# Tuning a minibinder against a Sulfurivirga HI0074 family protein

The target was the nucleotidyltransferase substrate binding protein, HI0074 family, from Sulfurivirga.

Target sequence: MTDYSKLARALIHLRAQYDNWRTLPESTPALIREAVQESVIHRFETAWDALWKGLKRYLQDEVGLAEVPNGPNPILRLANENQLLPSSIDEWLYYARLRVQTAHDYSEQKAQEALEAMARFIADAEKLFSVLTGTTPDAYSPTR

Starting binder: MLEEFKKEFKKLSPDEQRFVASVLGNYYYYDAYYYGNEDIISSPLGKAAAALVDDYLEQNGISAEEFFSDEALEEYRRRR

Structure prediction before any mutation:
């Protein structure tokens, strides 16, 4: 049985820190705001990596595909062909591009782009989590 | 850096300080140690954040147990 505990935890932690970032006082010093922003981006990267790998495992184990590609874009396309994605494939390929941008070339502009898409990603990721598991991240990992 | 960090932090209200310190504690102990993000640990920003949180707890007499989430607390204790 596929264990989605790491993915559930990553999504819970991402949502928590994103909510924290959104509610920082306007008077928060720039360096402190930058530290929290960096944390949100790192949590996005962790959640993304866990999500597409969880999706790959679902295609193997639950859909029963004998051979499944190894990489986020082909996994997303295969998931779309199997009607698993809760939103358009174009949105999911965009999230994949954001992940690549945060990993290789951190800049204020690229961080801000990811943050502007973050609420949309979290909502889509939680919907996909429900497709994979039948429940929410919070309900999936009640003992952690 | 740390002294400038502390100077700006002290301009916040007590309630703002508590919230910001809590968020920074999550940043340093949770992301750096639980997920193994070595860049945060070695960065000037990460070191300043950790020192700020430690000073805040000490100066206000706040126990780590009442301040950190369970996972962050585990990492905080591992460092101590």
């Amino acid at each position: 049985m596929t264990d989605y505990s790491k993915l559930a935890r990553a999504l819970i932690h991402l949502r928590a820190q994103y909510d924290n970032w959104r509610t920082l006082p306007e008077s928060t010093p720039a360096l402190i705001r930058e530290a929290v922003q960096e944390s949100v981006i790192h949590r996005f990267e962790t959640a993304w990596d866990a999500l597409w790998k969880g999706l790959k495992r679902y295609l193997q184990d639950e859909v029963g595909l004998a051979e499944v590609p190894n990489g986020p874009n082909p996994i997303l396309r295969l998931a779309n062909e199997n009607q698993l994605l809760p939103s358009s494939i174009d949105e999911w390929l965009y999230y994949a591009r954001l992940r690549v941008q945060t990993a290789h070339d951190y800049s204020e502009q690229k961080a801000q782009e990811a943050l502007e898409a973050m609420a949309r990603f979290i909502a889509d990721a939680e919907k996909l989590f429900s497709v994979l598991t039948g429940t929410t991240p919070d309900a999936y990992s009640p003992t952690r | 850096m740390l002294e400038e960090f502390k100077k700006e932090f002290k301009k916040l209200s007590p309630d703002e300080q508590r919230f910001v310190a809590s968020v920074l504690g999550n940043y340093y102990y949770y992301d750096a140690y639980y997920y193994g993000n070595e860049d945060i640990i070695s960065s000037p920003l990460g070191k300043a954040a950790a020192a700020l949180v430690d000073d805040y707890l000490e100066q206000n007499g706040i126990s780590a147990e009442e301040f950190f989430s369970d996972e962050a607390l585990e990492e905080y204790r591992r460092r101590r």

All structures and outcomes here were computed from a structural model, and none was verified by measurement.

## The second helix and position 45

The predicted outcome of the first mutant, Y30E, was a large gain in binding. On the binder's second helix, Tyr30 had hydrogen bonded to target His13 and lain against His13 and Arg43, whereas Glu30 only grazed Arg43. Meanwhile, binder Tyr27 gained packing against target Gln17 and Arg43, and binder Tyr35 against His13. Removing the ring may have let these neighbours settle in, and an acid plausibly suited the nearby arginine. This became the working design.

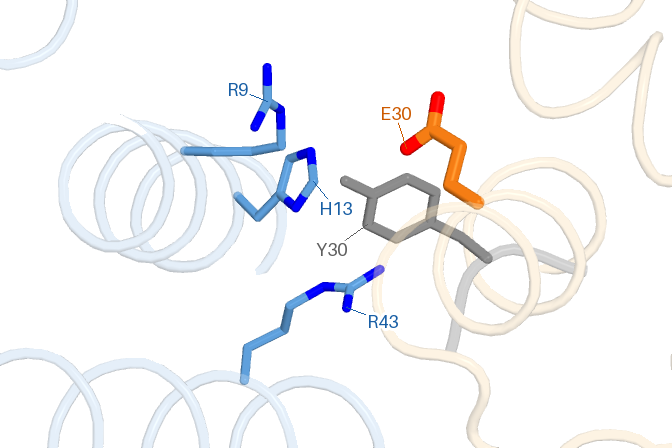
Y30E, with the old side chain in gray, the new one in orange, and target Arg9, His13 and Arg43 in blue. Throughout, dashed lines are the polar contacts of just the one model drawn; the text goes by what most predictions agree on, which may be fewer bonds.

Where E4F+L45R was made, predicted affinity climbed, and both substitutions were kept. On the binder's fourth helix, Leu45 had touched only target Ala35. Arg45 retained that contact and formed salt bridges with target Glu34 and Glu38. Binder Phe4 lost the steady contact that Glu4 had made with target Leu31, so charge pairing was the more obvious explanation, though neither substitution was tested alone.

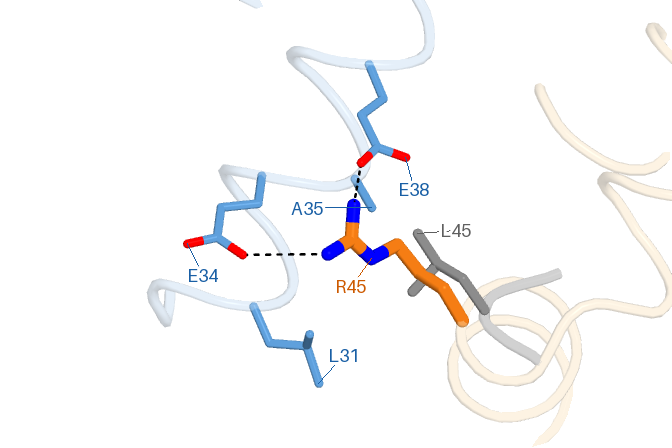
L45R beside target Leu31, Glu34, Ala35 and Glu38.

After Y27F+N37D, modelled binding deteriorated, and the pair was dropped. Binder Phe27 still lay against target Gln17, Ser39 and Arg43, but without a hydroxyl it could only pack against His42, to which Tyr27 had hydrogen bonded. In the binder's loop, Asp37 kept the hydrogen bond Asn37 had made to that same histidine. Either the missing hydroxyl or the added charge could have been responsible.

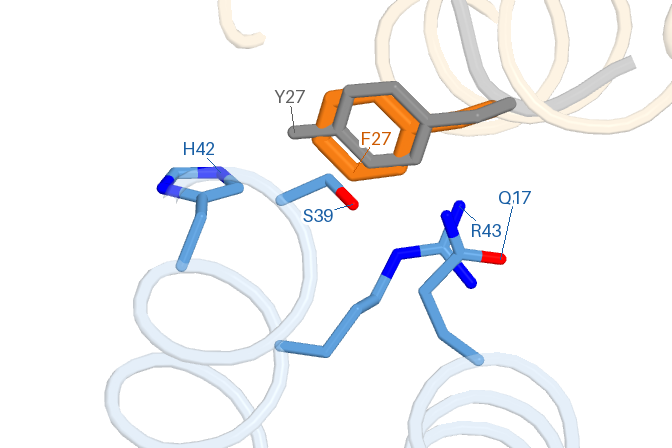
Y27F among target Gln17, Ser39, His42 and Arg43.

The F19H+Y27L+D31N+R45I mutant was predicted to perform far worse than the working design and was discarded. It could not be placed reliably on the target, leaving only the old contacts as clues. Binder Phe19 had covered target Asn20, Leu24 and Pro25, and binder Tyr27 had bonded to His42. Neutralizing binder Asp31 and Arg45 also ruled out their salt bridges to target Arg43, Glu34 and Glu38. Several losses probably added up.

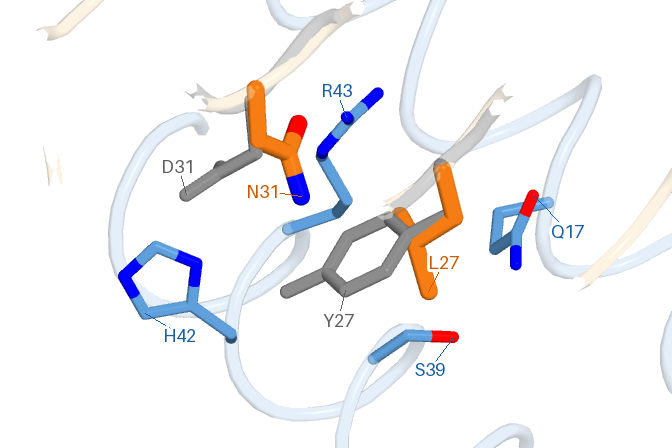
Y27L+D31N laid onto the earlier design's pose, with target Gln17, Ser39, His42 and Arg43.

With V23Q included, the binder was expected to fall far short of the working design, so valine stayed. Binder Val23 had nestled against target Asn20 and Val36, while the mutant had no dependable bound arrangement. Because this was a lone substitution, it suggested that the spot suited a compact nonpolar side chain and had little tolerance for a longer, polar one.

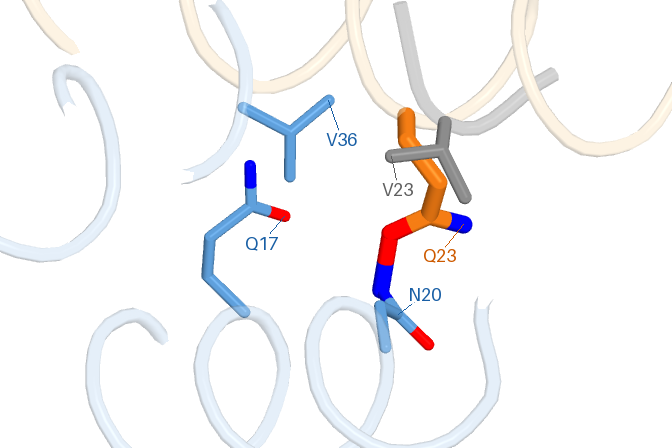
V23Q near target Gln17, Asn20 and Val36.

F5Y+Y27F severely compromised predicted affinity and was not kept. On the binder's first helix, Tyr5 touched target Leu31 just as Phe5 had. Binder Phe27, however, retained only target Ser39, giving up the tyrosine's packing against Gln17 and Arg43 and its hydrogen bond to His42. A new hydroxyl beside a nonpolar patch might have disturbed the fit, but the two effects could not be separated.

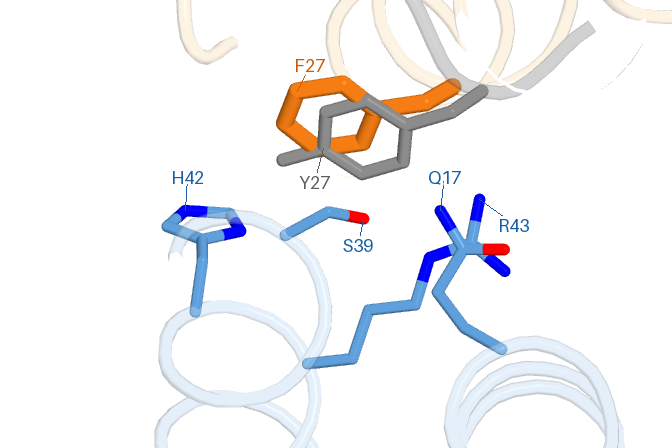
Y27F with target Gln17, Ser39, His42 and Arg43.

The computed outcome of L12M+Y27F+I40V+R45F was a gain in binding, and all four substitutions entered the working design. Binder Phe45 traded the arginine's salt bridges for broad packing across target Leu31, Glu34, Ala35 and Glu38. Binder Met12 met target Thr28 and Pro29, where Leu12 had met Ser27 and Pro29, and binder Val40 kept the isoleucine's contact with target His42.

Binder Phe27 lay against target Gln17, Ser39, His42 and Arg43. Elsewhere, binder Phe5 and Leu24 both reached target Ala35, and Leu24 also reached Val36. Better nonpolar packing overall may have outweighed the lost polar bonds. Y27F had already appeared in two poorer mutants, so its being carried along did not show that it helped.

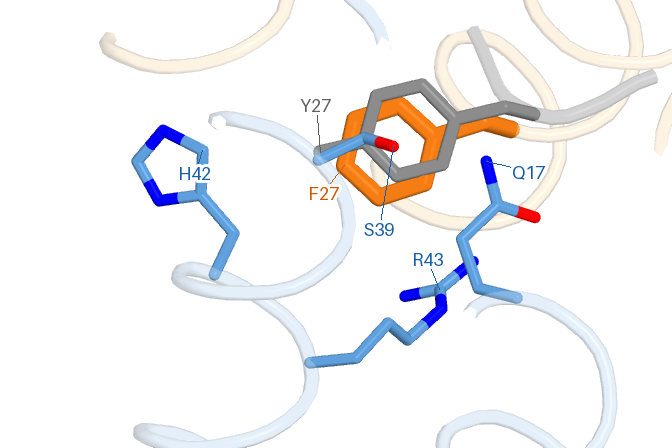
Y27F facing target Gln17, Ser39, His42 and Arg43.

## Around target His13 and Arg43

Where L24Q+E30D+Y35R+F45N was made, predicted affinity fell sharply, and the working design stood. No trustworthy complex emerged. Binder Leu24 and Phe45, which had both covered target Ala35, became polar, and binder Tyr35 gave up the side chain that had bonded to target His13. Binder Glu30 had only brushed target Arg43, making it a less obvious suspect, but blame could not be assigned.

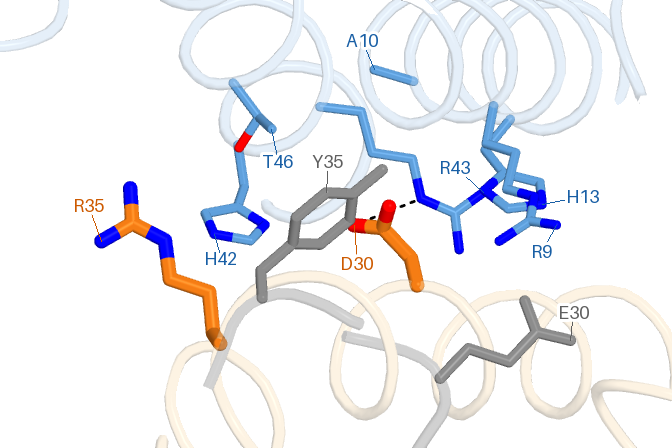
Y35R+E30D with target Arg9, Ala10, His13, His42, Arg43 and Thr46.

Modelled binding after Y35F+N37D deteriorated greatly, and neither substitution was retained. Binder Tyr35 had hydrogen bonded to target His13 while resting against His13 and Thr46. Phe35 kept Thr46 but left the histidine for Lys6 and Ala10. Binder Glu30 picked up a hydrogen bond to His13, evidently without making up the difference. Binder position 37 had no lasting contact before or after, which pointed toward the lost hydroxyl.

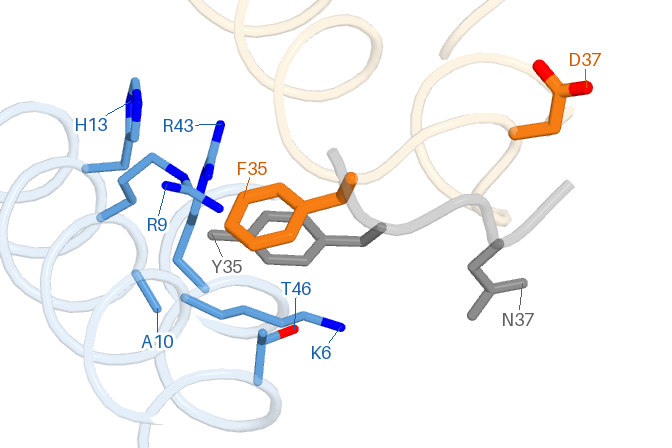
Y35F+N37D with target Lys6, Arg9, Ala10, His13, Arg43 and Thr46.

The D31S mutant was predicted to perform worse than the working design and was set aside. Binder Asp31 had formed a salt bridge with target Arg43, which Ser31 replaced with a neutral hydrogen bond. Binder Phe5 and Leu24 also lost packing around target Ala35. The charge itself appeared to matter opposite this arginine.

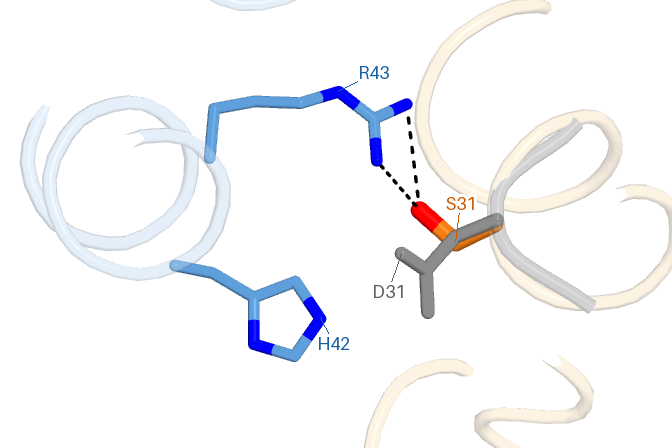
D31S beside target His42 and Arg43.

With E16D+F27V+D31E+Y35H included, the binder was expected to underperform the working design badly, and the set was rejected. Its position on the target was unresolved. Binder Glu16 had rested on target Pro25 and bonded to Ser27, and binder Asp31 had paired with Arg43. Both substitutions preserved charge but altered reach, while binder Phe27 and Tyr35 shrank. Any of these could have spoiled the fit.

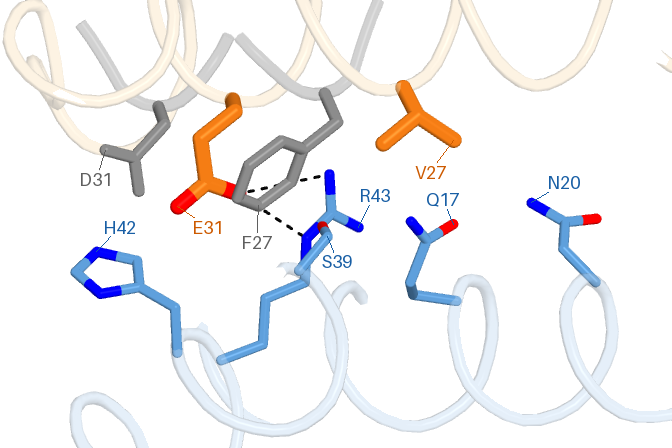
F27V+D31E with target Gln17, Asn20, Ser39, His42 and Arg43.

## The first helix and target Leu31 and Ile32

F5L+E8R+F27N+Y28V heavily compromised computed affinity and went no further. Binder Leu5 reached only target Ile32, where Phe5 had also covered Leu31 and Ala35. Binder Asn27 hydrogen bonded to target Gln17 and Ser39 but lost the ring's contacts with His42 and Arg43. Binder Arg8 touched target Pro29 as Glu8 had, and binder position 28 had hardly been involved. Lost aromatic surface seemed the likeliest cause, with the new hydrogen bonds failing to compensate.

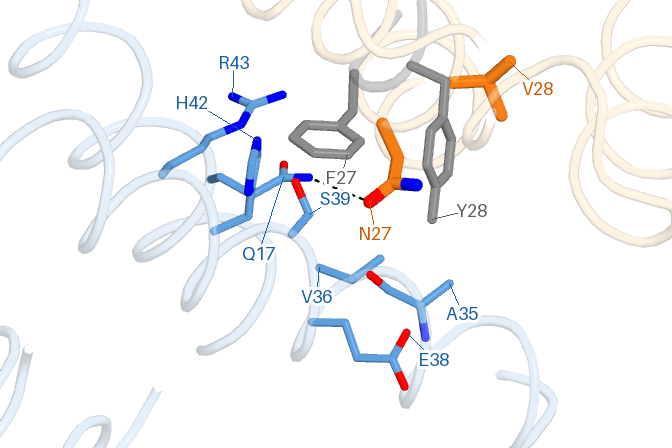
F27N+Y28V with target Gln17, Ala35, Val36, Glu38, Ser39, His42 and Arg43.

The predicted outcome of F9L+Y34L was a large loss of binding, so both rings stayed. Binder Phe9 had leaned on target Ile32, which Leu9 no longer reached consistently, and packing by binder Phe5 and Leu24 against target Ala35 also disappeared. Binder Leu34 kept the tyrosine's partners, target Arg9 and His13. That made position 9 the stronger suspect, without clearing position 34.

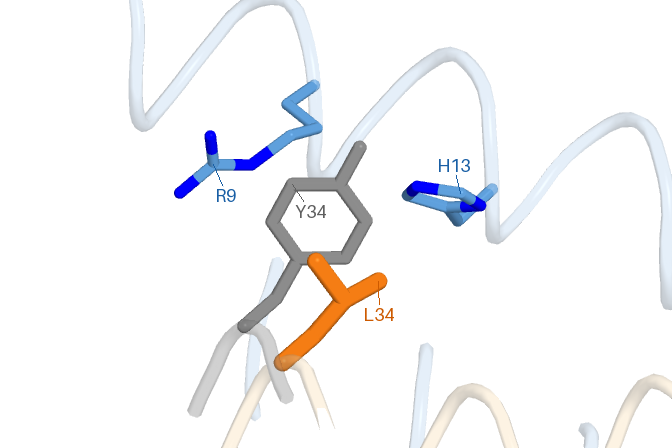
Y34L beside target Arg9 and His13.

Where F4E+A49L was made, modelled affinity dropped steeply, and the pair was abandoned. Binder position 4 touched target Leu31 with either side chain, and binder position 49 had no stable contact either way, so local contacts did not explain the result. Farther off, binder Asp31 lost its salt bridge to target Arg43, and binder Phe19 and Val40 lost target Pro25 and His42, respectively. The whole binder may have shifted.

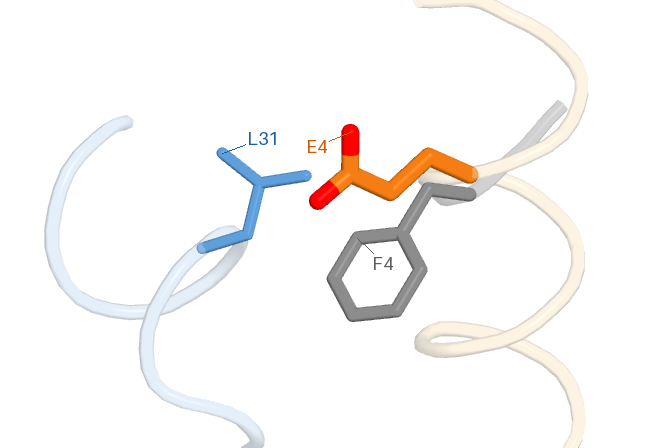
F4E next to target Leu31.

F5W+F45N boosted predicted affinity and became the working design. Binder Trp5 covered the same target residues as Phe5, namely Leu31, Ile32 and Ala35, with a larger ring system that probably filled this nonpolar patch more fully. Binder Asn45 gave up much of the phenylalanine's packing, but kept target Ala35 and hydrogen bonded to Glu38. Nearby, binder Leu24 moved from target Ala35 and Val36 to Ile32.

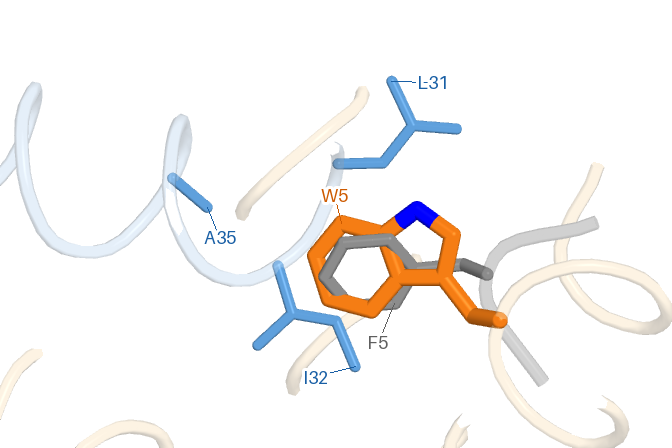
F5W against target Leu31, Ile32 and Ala35.

## Binder positions 35 to 45

After Y35F alone, computed binding deteriorated sharply, and tyrosine was retained. Binder Phe35 rested against target Ala10 and Thr46, losing both the hydrogen bond and the packing with His13. This isolated what Y35F+N37D had suggested: removing just the hydroxyl was costly, probably because its bond held the ring against the histidine.

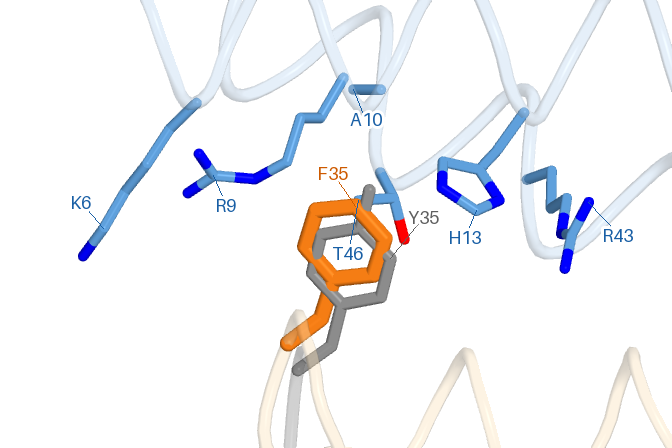
Y35F with target Lys6, Arg9, Ala10, His13, Arg43 and Thr46.

The E16I+F27Y+V40Y+N45Y mutant was predicted to perform far worse than the working design and was dropped. It gave no credible binding geometry. Isoleucine could not reproduce the hydrogen bond from binder Glu16 to target Ser27, and a tyrosine replacing binder Val40 may have crowded target His42. Earlier working designs had accommodated Tyr27 and a ring at position 45, so those substitutions were less suspicious, though not cleared.

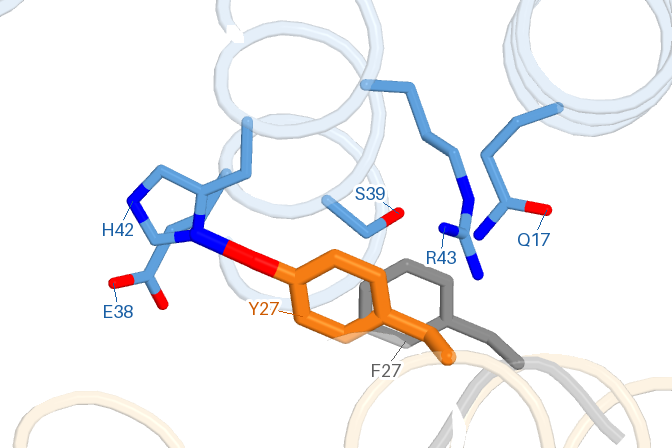
F27Y with target Gln17, Glu38, Ser39, His42 and Arg43.

With N45F included, the binder was expected to track the working design closely, and Asn45 stayed. Binder Phe45 exchanged the hydrogen bond to target Glu38 for packing across Glu34, Ala35 and Glu38, apparently an even trade. Since this undid half of F5W+F45N with little effect, Trp5 most likely accounted for that earlier gain.

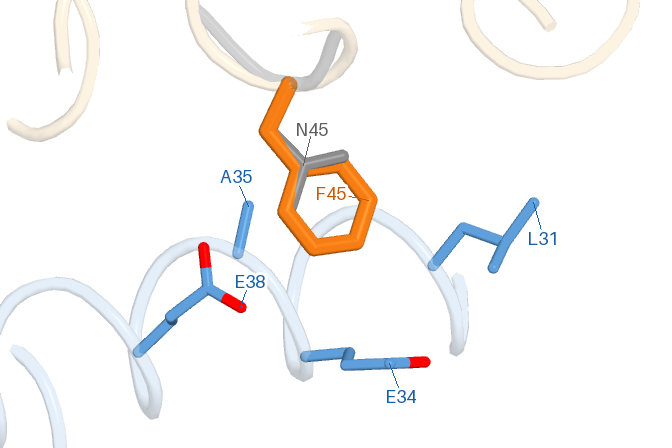
N45F beside target Leu31, Glu34, Ala35 and Glu38.

Y35F+G36E+N37D+N45L greatly compromised modelled affinity and was not adopted. Binder Phe35 again lost target His13, while binder Leu45 kept target Ala35 but could not bond to Glu38. Binder Glu36 made no regular contact. A new hydrogen bond from binder Asp37 to target His42 and a salt bridge from binder Glu30 to target Arg43 did not rescue the mutant. Given its effect alone, Y35F could have explained the drop.

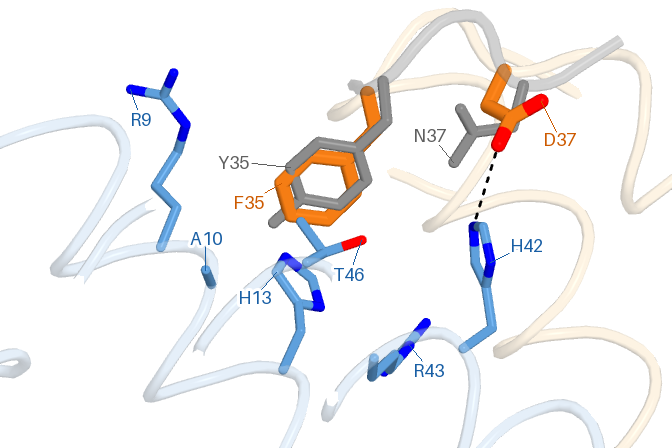
Y35F+N37D with target Arg9, Ala10, His13, His42, Arg43 and Thr46.

## The interface as a whole

The best design was the one reached with F5W+F45N. Relative to the start it carried E4F+F5W+L12M+Y27F+Y30E+I40V+L45N, and it was predicted to bind far better.

Final binder: MLEFWKKEFKKMSPDEQRFVASVLGNFYYEDAYYYGNEDVISSPNGKAAAALVDDYLEQNGISAEEFFSDEALEEYRRRR

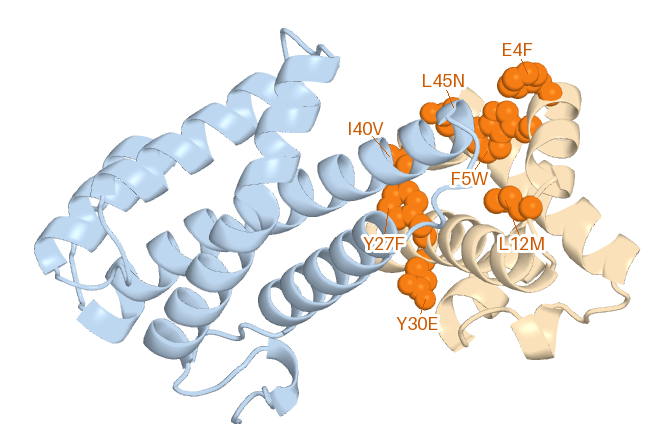
The final complex, with the target in pale blue, the binder in pale orange and side chains that differ from the start as orange spheres.

The predictions favored generous nonpolar coverage of target Leu31, Ile32 and Ala35, supplied by binder Phe4, Trp5, Phe9 and Leu24, with the best evidence for tryptophan at position 5. They also favored a compact binder Val23 against target Asn20 and Val36. Every working design had an aromatic ring at position 27, beside target Ser39 and near His42 and Arg43. Binder Met12, Glu16 and Phe19 held the target loop from Leu24 to Pro29, although none was tested alone.

Among polar contacts, the predictions most clearly favored binder Tyr35 bonding to target His13 and binder Asp31 pairing with target Arg43. Glutamate was much preferred to tyrosine at binder position 30, despite making little contact itself. Binder position 45 was more forgiving, with arginine, phenylalanine and asparagine each engaging target Glu38 in its own way.

The substitutions to avoid, on these predictions, were those that removed the binder's Tyr35 hydroxyl, neutralized Asp31 or put a longer polar side chain at position 23. Shrinking the binder's rings at positions 5, 9, 27 and 34 also looked risky, though that evidence came only from combined substitutions.